Designing a minibinder for a DP-EP family protein from Aquimonas

Target, a DP-EP family protein from Aquimonas (possibly one domain of it): MSQSISVSINGAFPDYGIAFSAEPSPVKQGKTETITYTMISRGFRIVGINVQRHPFDTSDQLTWAIPADQQSLILTDVNADPKQSIFCFEIVFSDTYGNQFSSKDPQVENDGIPPT

Starting binder, the first template: DFDDLLELMARNIPFEVYVNGELFFAFYYDGRSAVLYNFSSDPEEREYFRRFFREFREWRRRR

In silico complex, binder last:
């Protein structure tokens, strides 16, 4: 299962606006999803991600990779835990001059076992 | 109470909430990224968790 999200950047440093085409749909309990952020604005690179890990994340649930062209961020989310969790992460970008900036809007939600 | 949790959030203080000795809700935030856990299947507790998350997103956006 996979989700694709486009990243658009507008404005000028230091006042870049960062927009995402969607928020990821929640990952269902027991599923693994790939969530790919793709840069669609010219002159920008995805250079990093900040993700907090915690002892309650017993399955190493969220992992990531940034390909060498720095035009995407590929998340792999393995929702193996029974509890509901939300990872609010930060994506770090760079412009053509090497100025770094970030967005703290991205999140991935993992559904817990459905109530019945 | 809910306003107490928002105050902890605004002070960048992680917390865990217990109800009757059982873990209900955990919030870990370091000023850059966060992880939130909900351990409850009770509908009112799930809504409380969702309400906190909405406030956190709005507060974080304003910063």
């Amino acid at each position: 299962m996979s989700q694709s999200i486009s990243v658009s950047i507008n404005g000028a440093f230091p006042d870049y606006g960062i927009a995402f085409s969607a928020e990821p749909s929640p990952v269902k309990q027991g599923k693994t999803e790939t969530i790919t952020y793709t840069m669609i604005s010219r002159g920008f690179r995805i250079v990093g991600i900040n993700v907090q890990r915690h002892p309650f994340d017993t399955s190493d649930q969220l992992t990531w990779a940034i390909p060498a062209d720095q035009q995407s961020l590929i998340l792999t989310d393995v929702n193996a835990d029974p509890k509901q969790s939300i990872f609010c992460f930060e994506i770090v970008f760079s412009d053509t001059y090497g100025n770094q900036f970030s967005s703290k809007d991205p999140q991935v939600e993992n559904d817990g076992i459905p109530p019945t | 109470d809910f306003d107490d949790l928002l105050e902890l959030m605004a002070r960048n203080i992680p917390f865990e909430v217990y109800v009757n000795g059982e873990l209900f809700f955990a919030f870990y935030y370091d000023g850059r990224s966060a992880v939130l856990y909900n351990f409850s299947s009770d509908p009112e507790e799930r809504e409380y968790f969702r309400r906190f998350f909405r406030e956190f997103r709005e507060w974080r956006r304003r910063r």

All structures and outcomes here are model predictions, and none has been checked by experiment.

Design 1. Problem: Binder Glu16 rests on target Phe56, and binder Phe39 on Phe56 and Lys83, while binder Arg32 and Arg50 form salt bridges with target Glu90 and Glu109. What do E16R, R32Y, F39I and R50E do? Solution: The calculation strongly disfavors them and finds no reliable binding mode. Removing both salt bridges and placing an acid near Glu109 may contribute. The template stays.

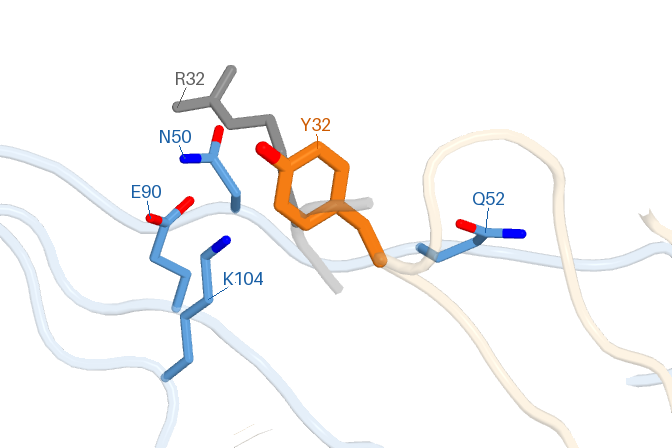
R32Y overlaid on the template's pose near target Asn50, Gln52, Glu90 and Lys104, with the old side chain gray, the new one orange and target residues blue. Here and below, any dashes link polar atoms that lie close in one sampled model; only those that persist from model to model count as bonds in the text.

Design 2. Problem: Binder Ala34 pairs its backbone with target Cys88, while binder Tyr29 and Ser41 graze target Gln52 and Pro115, respectively. How do Y29T, A34G and S41D fare? Solution: The design is predicted to bind better and becomes the template. Thr29 and Gly34 keep the old contacts, and Asp41, in a loop, gains a salt bridge with target Lys83. That charge pair is a plausible cause, though not tested alone.

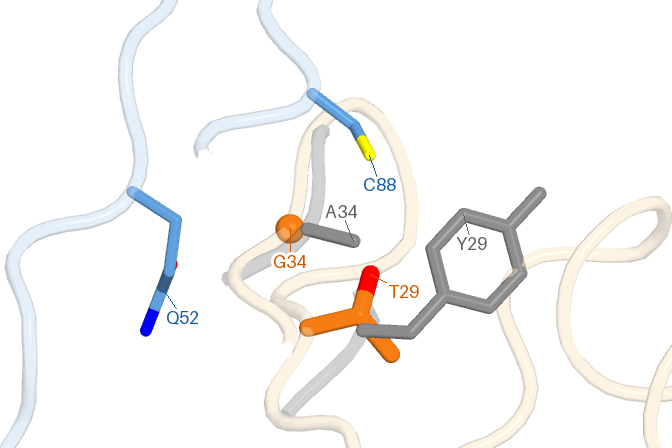
A34G and Y29T with target Gln52 and Cys88.

Design 3. Problem: Binder Ser33 touches target Asn50 and Phe89 and hydrogen-bonds to the Gln52 backbone. Binder Tyr37 lies against target His54, Phe56, Asp81, Lys83 and Ser85, hydrogen-bonding to Asp81. What follows from S33D and Y37Q? Solution: The predicted effect is strongly negative, leaving no dependable pose. Glutamine probably cannot fill the ring's place, and Asp33 may also be at fault. Neither is kept.

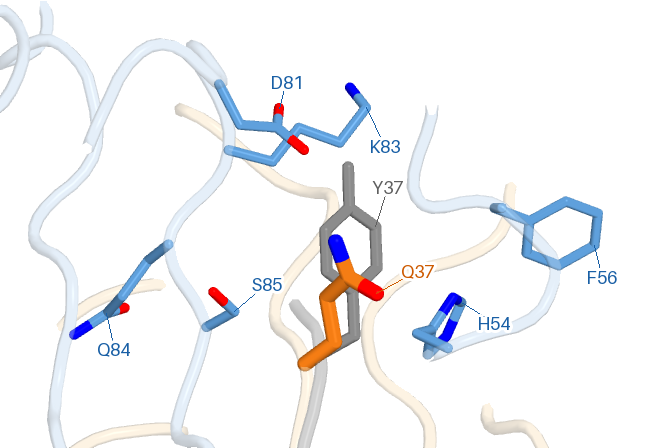
Y37Q with target His54, Phe56, Asp81, Lys83, Gln84 and Ser85.

Design 4. Problem: In the binder's strands, Phe27 has no lasting target contact, Tyr28 rests on target Pro55, and Leu36 meets target Ile86 through both backbone and side chain. What about F27Y, Y28V and L36A? Solution: The modelled interface deteriorates, so the template stands. Tyr27 grazes target Cys88, and Val28 lies against His54 and Phe56. Ala36 keeps only the backbone bond, and the lost nonpolar contact may carry a cost.

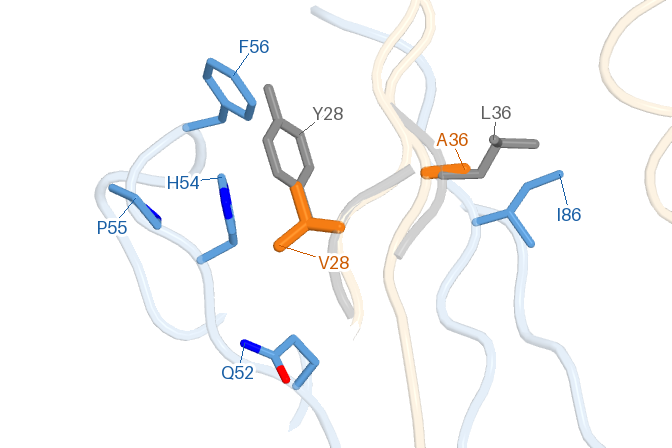
Y28V and L36A with target Gln52, His54, Pro55, Phe56 and Ile86.

Design 5. Problem: Binder Asp3, in the first helix, makes no regular target contact. What if D3E accompanies Y28V and L36A, at the positions touching target Pro55 and Ile86? Solution: This design is predicted to bind worse and is dropped. Glu3 gains no contact, Val28 only brushes target Gln52 and Phe56, and both Ala36 and binder Phe49 lose side-chain contact with Ile86. The smaller residues seem to loosen the packing with too little to compensate.

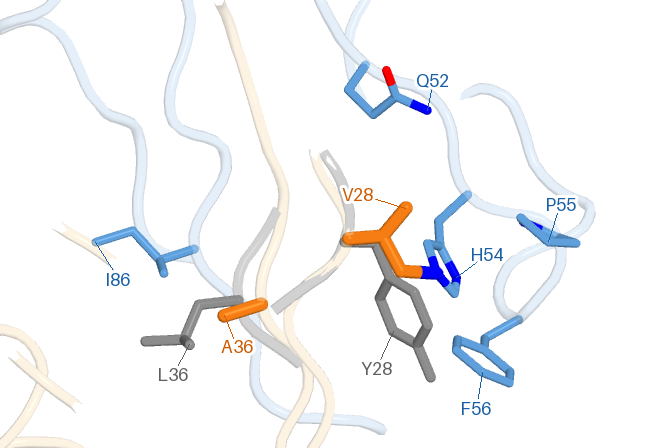
Y28V and L36A beside target Gln52, His54, Pro55, Phe56 and Ile86.

Design 6. Problem: Binder Leu36 adjoins target Ile86, and binder Arg57, in the second helix, leans on target Glu23. How do L36W and R57Q perform? Solution: The calculation heavily disfavors them, yielding no trustworthy complex, and the template remains. Tryptophan may crowd the paired strands, while glutamine removes a positive charge beside an acid.

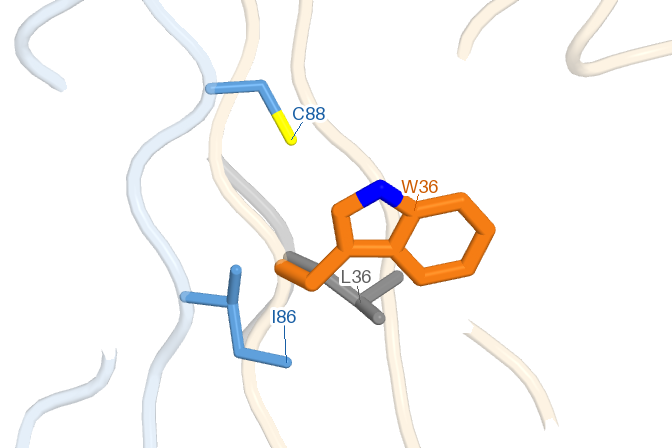
L36W with target Ile86 and Cys88.

Design 7. Problem: Binder Tyr37 spans the target patch around His54, Phe56 and Asp81. Binder Arg46 touches target Gln84 and hydrogen-bonds to the Ile113 backbone. What comes of Y37W and R46E? Solution: Predicted binding is far worse, with no settled pose, so both are discarded. Tryptophan may fit the tyrosine's site poorly, and glutamate cannot donate hydrogen bonds as arginine does.

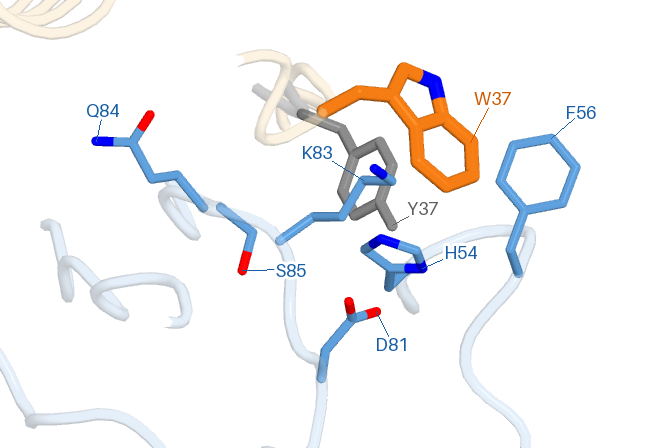
Y37W overlaid on the template's pose, with target His54, Phe56, Asp81, Lys83, Gln84 and Ser85.

Design 8. Problem: In the binder's third strand, Val35 touches target Gln52, His54 and Phe87, while Tyr37 and Asn38 hydrogen-bond to target Asp81 and Gln84. Binder Phe53 covers target Ile86 and Gln107. What is the effect of V35F, Y37F, N38D and F53R? Solution: It is predicted to be sharply negative, and no convincing complex forms. Added bulk, a missing hydroxyl or a charge against Ile86 could each be responsible. The template holds.

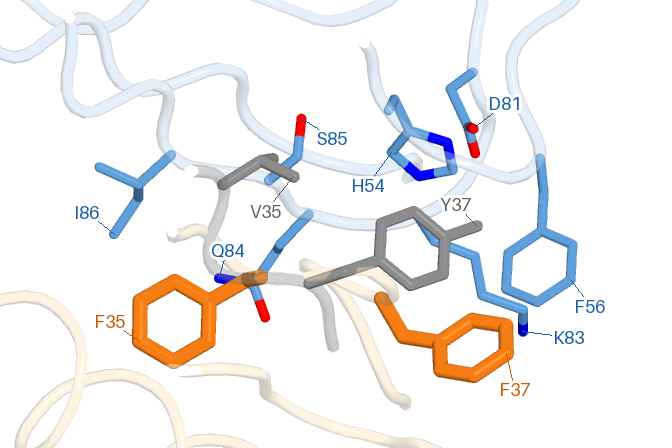
Y37F and V35F overlaid on the template's pose, with target His54, Phe56, Asp81 and Lys83 through Ile86.

Design 9. Problem: Binder Ala26 and Glu47 have no persistent target contacts, whereas binder Tyr28 and Leu36 touch target Pro55 and Ile86. What happens with A26I, Y28V, L36A and E47R? Solution: The modelled interface improves, and this becomes the template. Ile26 reaches target Phe56, Val28 grazes Gln52 and Pro55, Ala36 keeps its backbone bond, and Arg47 makes no steady contact. Since Y28V and L36A were in two disfavored designs, A26I or E47R probably makes the difference, perhaps through the new nonpolar contact.

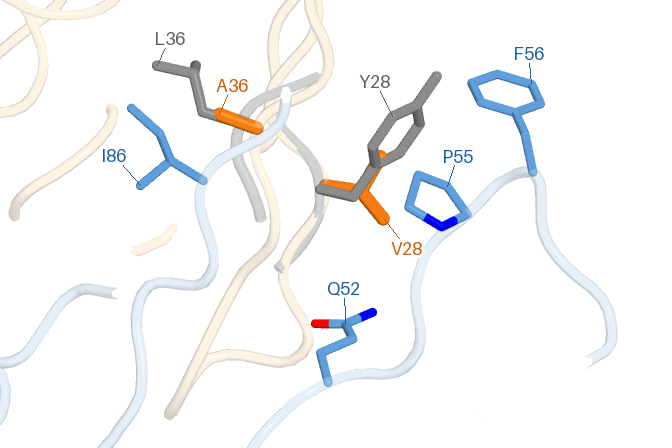
L36A and Y28V with target Gln52, Pro55, Phe56 and Ile86.

Design 10. Problem: Binder Arg32 skims target Asn50 and Glu90. Binder Arg57 now forms a salt bridge with target Glu23, hydrogen-bonds to Gln107 and touches Asp105. What do R32K and R57Y bring? Solution: The design is predicted to bind worse and is set aside. Lys32 remains peripheral. Tyr57 still touches Glu23 and Asp105 but loses the salt bridge and hydrogen bond, suggesting that this acidic patch prefers a positive charge.

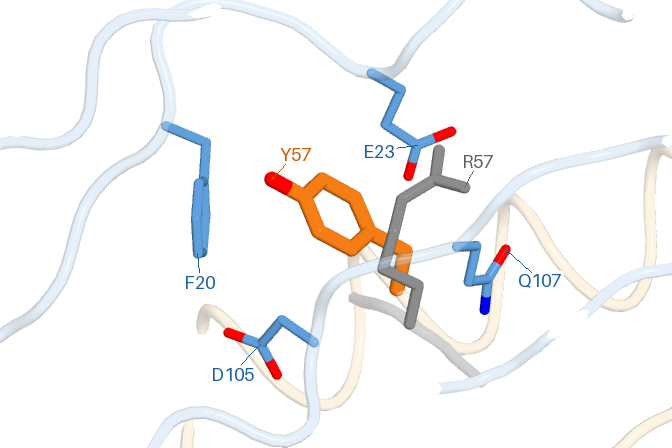
R57Y with target Phe20, Glu23, Asp105 and Gln107.

Design 11. Problem: Binder Thr29 and Arg54 lightly touch target Gln52 and Gln107. Binder Phe39 rests on target Phe56, with a backbone bond to Lys83, and binder Phe49 covers target Gln84, Ser85 and Ile86. How do T29A, F39I, F49R and R54G fare? Solution: The calculation strongly disfavors the set and cannot place the binder reliably. Two aromatic contacts are at stake, and glycine may weaken the helix. The template is unchanged.

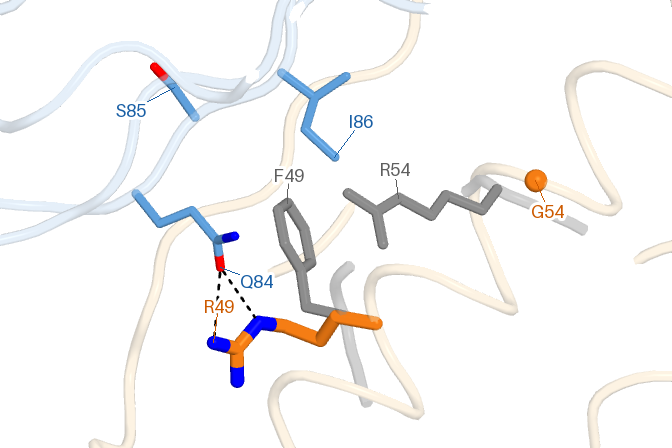
F49R and R54G with target Gln84, Ser85 and Ile86.

Design 12. Problem: Binder Tyr37 lies against target His54, Pro55, Phe56 and Lys83 and bonds to Asp81, while binder Arg57 engages target Glu23, Asp105 and Gln107. What results from Y37I and R57T? Solution: The predicted effect is negative, and neither is adopted. Ile37 keeps most of the packing but loses Asp81, Thr57 retains only the Gln107 hydrogen bond, and binder Asp41 parts from Lys83. The missing polar contacts are the likely cost.

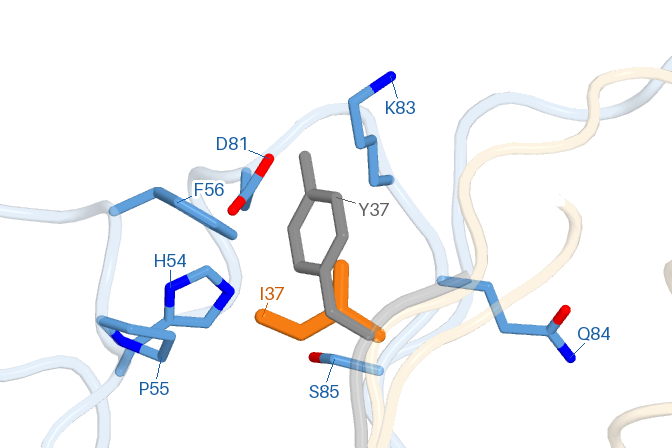
Y37I with target His54, Pro55, Phe56, Asp81, Lys83, Gln84 and Ser85.

Design 13. Problem: Binder Thr29 grazes target Gln52, and binder Arg32 grazes Asn50 and Glu90. Binder Val35 touches target Gln52, Pro55 and Phe87, and binder Phe49 covers Gln84 through Ile86. What about T29S, R32E, V35A and F49L? Solution: Predicted binding is about the same, so the template stays. Ser29 still brushes Gln52, Ala35 meets His54 and Phe87, and Leu49 keeps Ile86, suggesting that smaller nonpolar residues suffice at 35 and 49. Glu32 sits near the like-charged Glu90, apparently tolerated or offset.

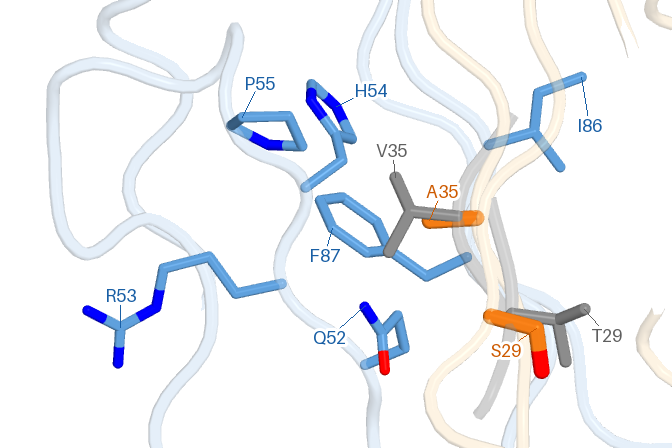
V35A and T29S with target Gln52, Arg53, His54, Pro55, Ile86 and Phe87.

Design 14. Problem: Binder Phe27 skims target Cys88, binder Asn38 hydrogen-bonds to target Gln84, and binder Phe39 and Phe49 rest on target Phe56 and Ile86, respectively. What do F27D, N38D, F39D and F49Y do? Solution: The design is predicted to bind far worse, has no credible pose and is dropped. Three new acids, two replacing aromatic rings, may disrupt both fold and interface.

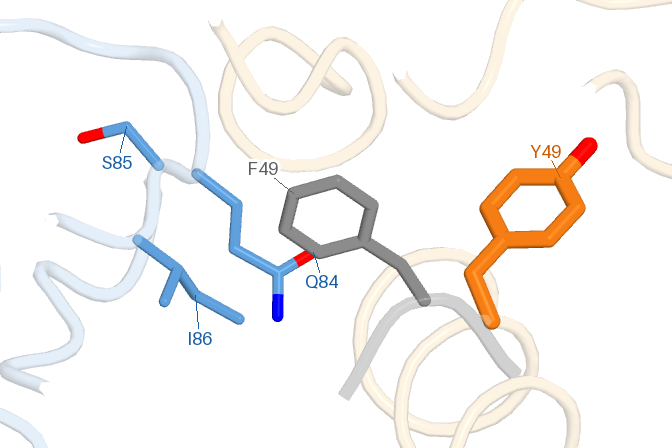
F49Y overlaid on the template's pose, with target Gln84, Ser85 and Ile86.

Design 15. Problem: Binder Leu6 and Glu55, one in each helix, make no sustained target contact. How do L6Y and E55R fare? Solution: The calculation favors this design, making it the template. Neither new residue engages the target, but binder Ser33 and Arg60 gain hydrogen bonds to the backbone of target Asn50 and Lys104, and binder Phe53 reaches target Cys88. Any benefit is presumably indirect.

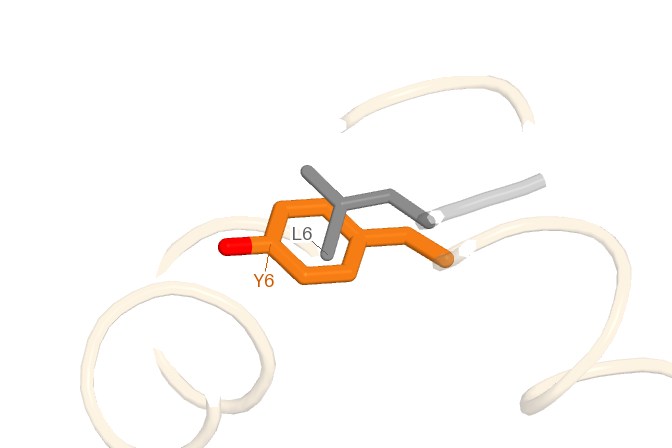
L6Y, with no target residue close enough to draw.

Design 16. Problem: Binder Asp4 and Ala10, in the first helix, have no lasting target contact. What follows from D4R and A10E? Solution: The modelled interface deteriorates greatly, and the template is retained. Neither new side chain engages the target, yet binder Ser33 and Tyr37 lose their hydrogen bonds to target Asn50 and Asp81. Direct contacts at the edited sites do not explain this.

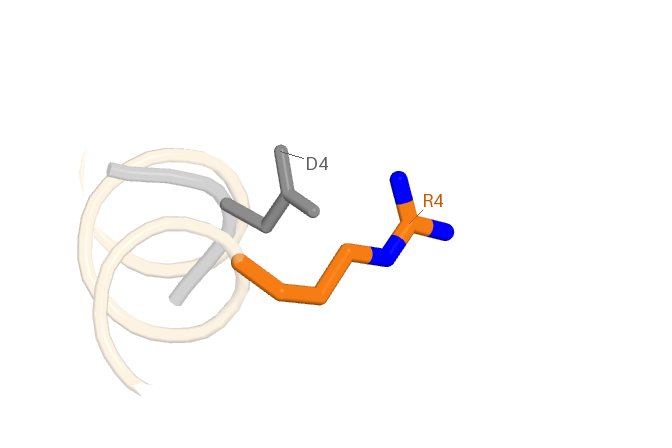
D4R, with the template overlaid on the new pose and no target residue nearby.

Design 17. Problem: Binder Asp3, like Ala10, has no regular target contact. What happens with D3E and A10E? Solution: The predicted effect is strongly negative, and neither is kept. Both glutamates stay out of the interface, but binder Ser33 loses its bonds to the backbone of target Asn50 and Gln52. A10E, shared with design 16, is the main suspect and may disturb the binder's own packing.

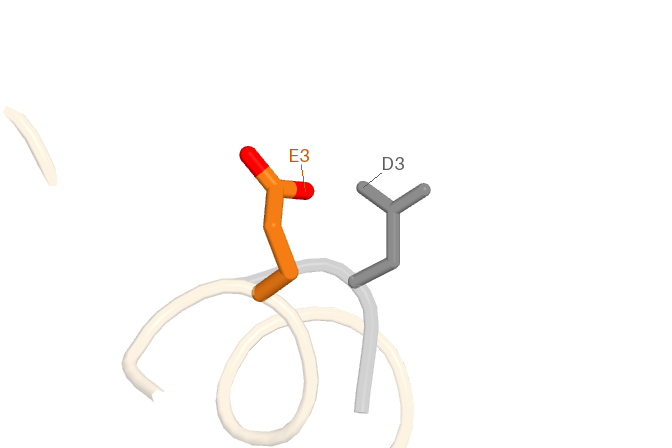
D3E, with the template overlaid on the new pose and no target residue nearby.

The best overall is design 15, which has a confidently modelled interface and is predicted to bind far better than the start. It carries L6Y, A26I, Y28V, Y29T, A34G, L36A, S41D, E47R and E55R.

Final binder: DFDDLYELMARNIPFEVYVNGELFFIFVTDGRSGVAYNFSDDPEERRYFRRFFRRFREWRRRR

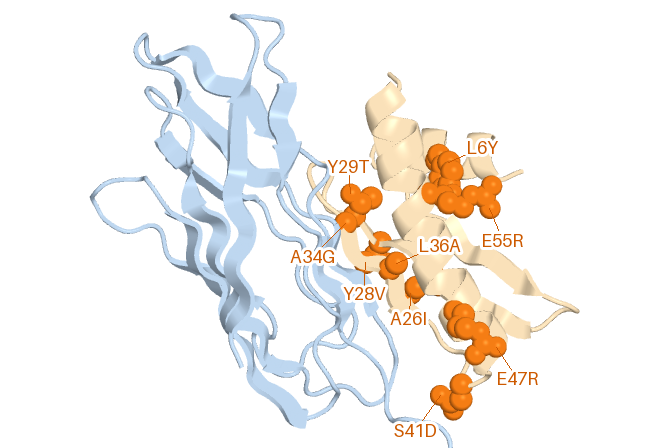
The final complex, with the target pale blue, the binder pale orange and side chains that differ from the start as orange spheres.

The predictions favor a binder strand whose positions 34, 36 and 38 pair backbone to backbone with target Cys88, Ile86 and Gln84. Small side chains can serve at 34 and 36. Tyrosine is preferred at binder 37, where its ring meets target His54 and Phe56 and it hydrogen-bonds to Asp81. Binder Phe39 also covers target Phe56, nonpolar residues at 35, 49 and 53 cover target Phe87 and Ile86, and binder Ser33 bonds to the target's backbone.

Around this core, the predictions favor complementary charges: binder Asp41 facing target Lys83, and arginines at binder 46, 50 and 57 facing target Asp111, Glu109 and Glu23. Binder position 32 appears more forgiving.

The calculations argue against replacing binder Tyr37 or Arg57, tryptophan at 36, acids at 38, 46 or 50, charges in place of the interface phenylalanines, and glutamate at 10. Every edit came with others, so these preferences remain inferences.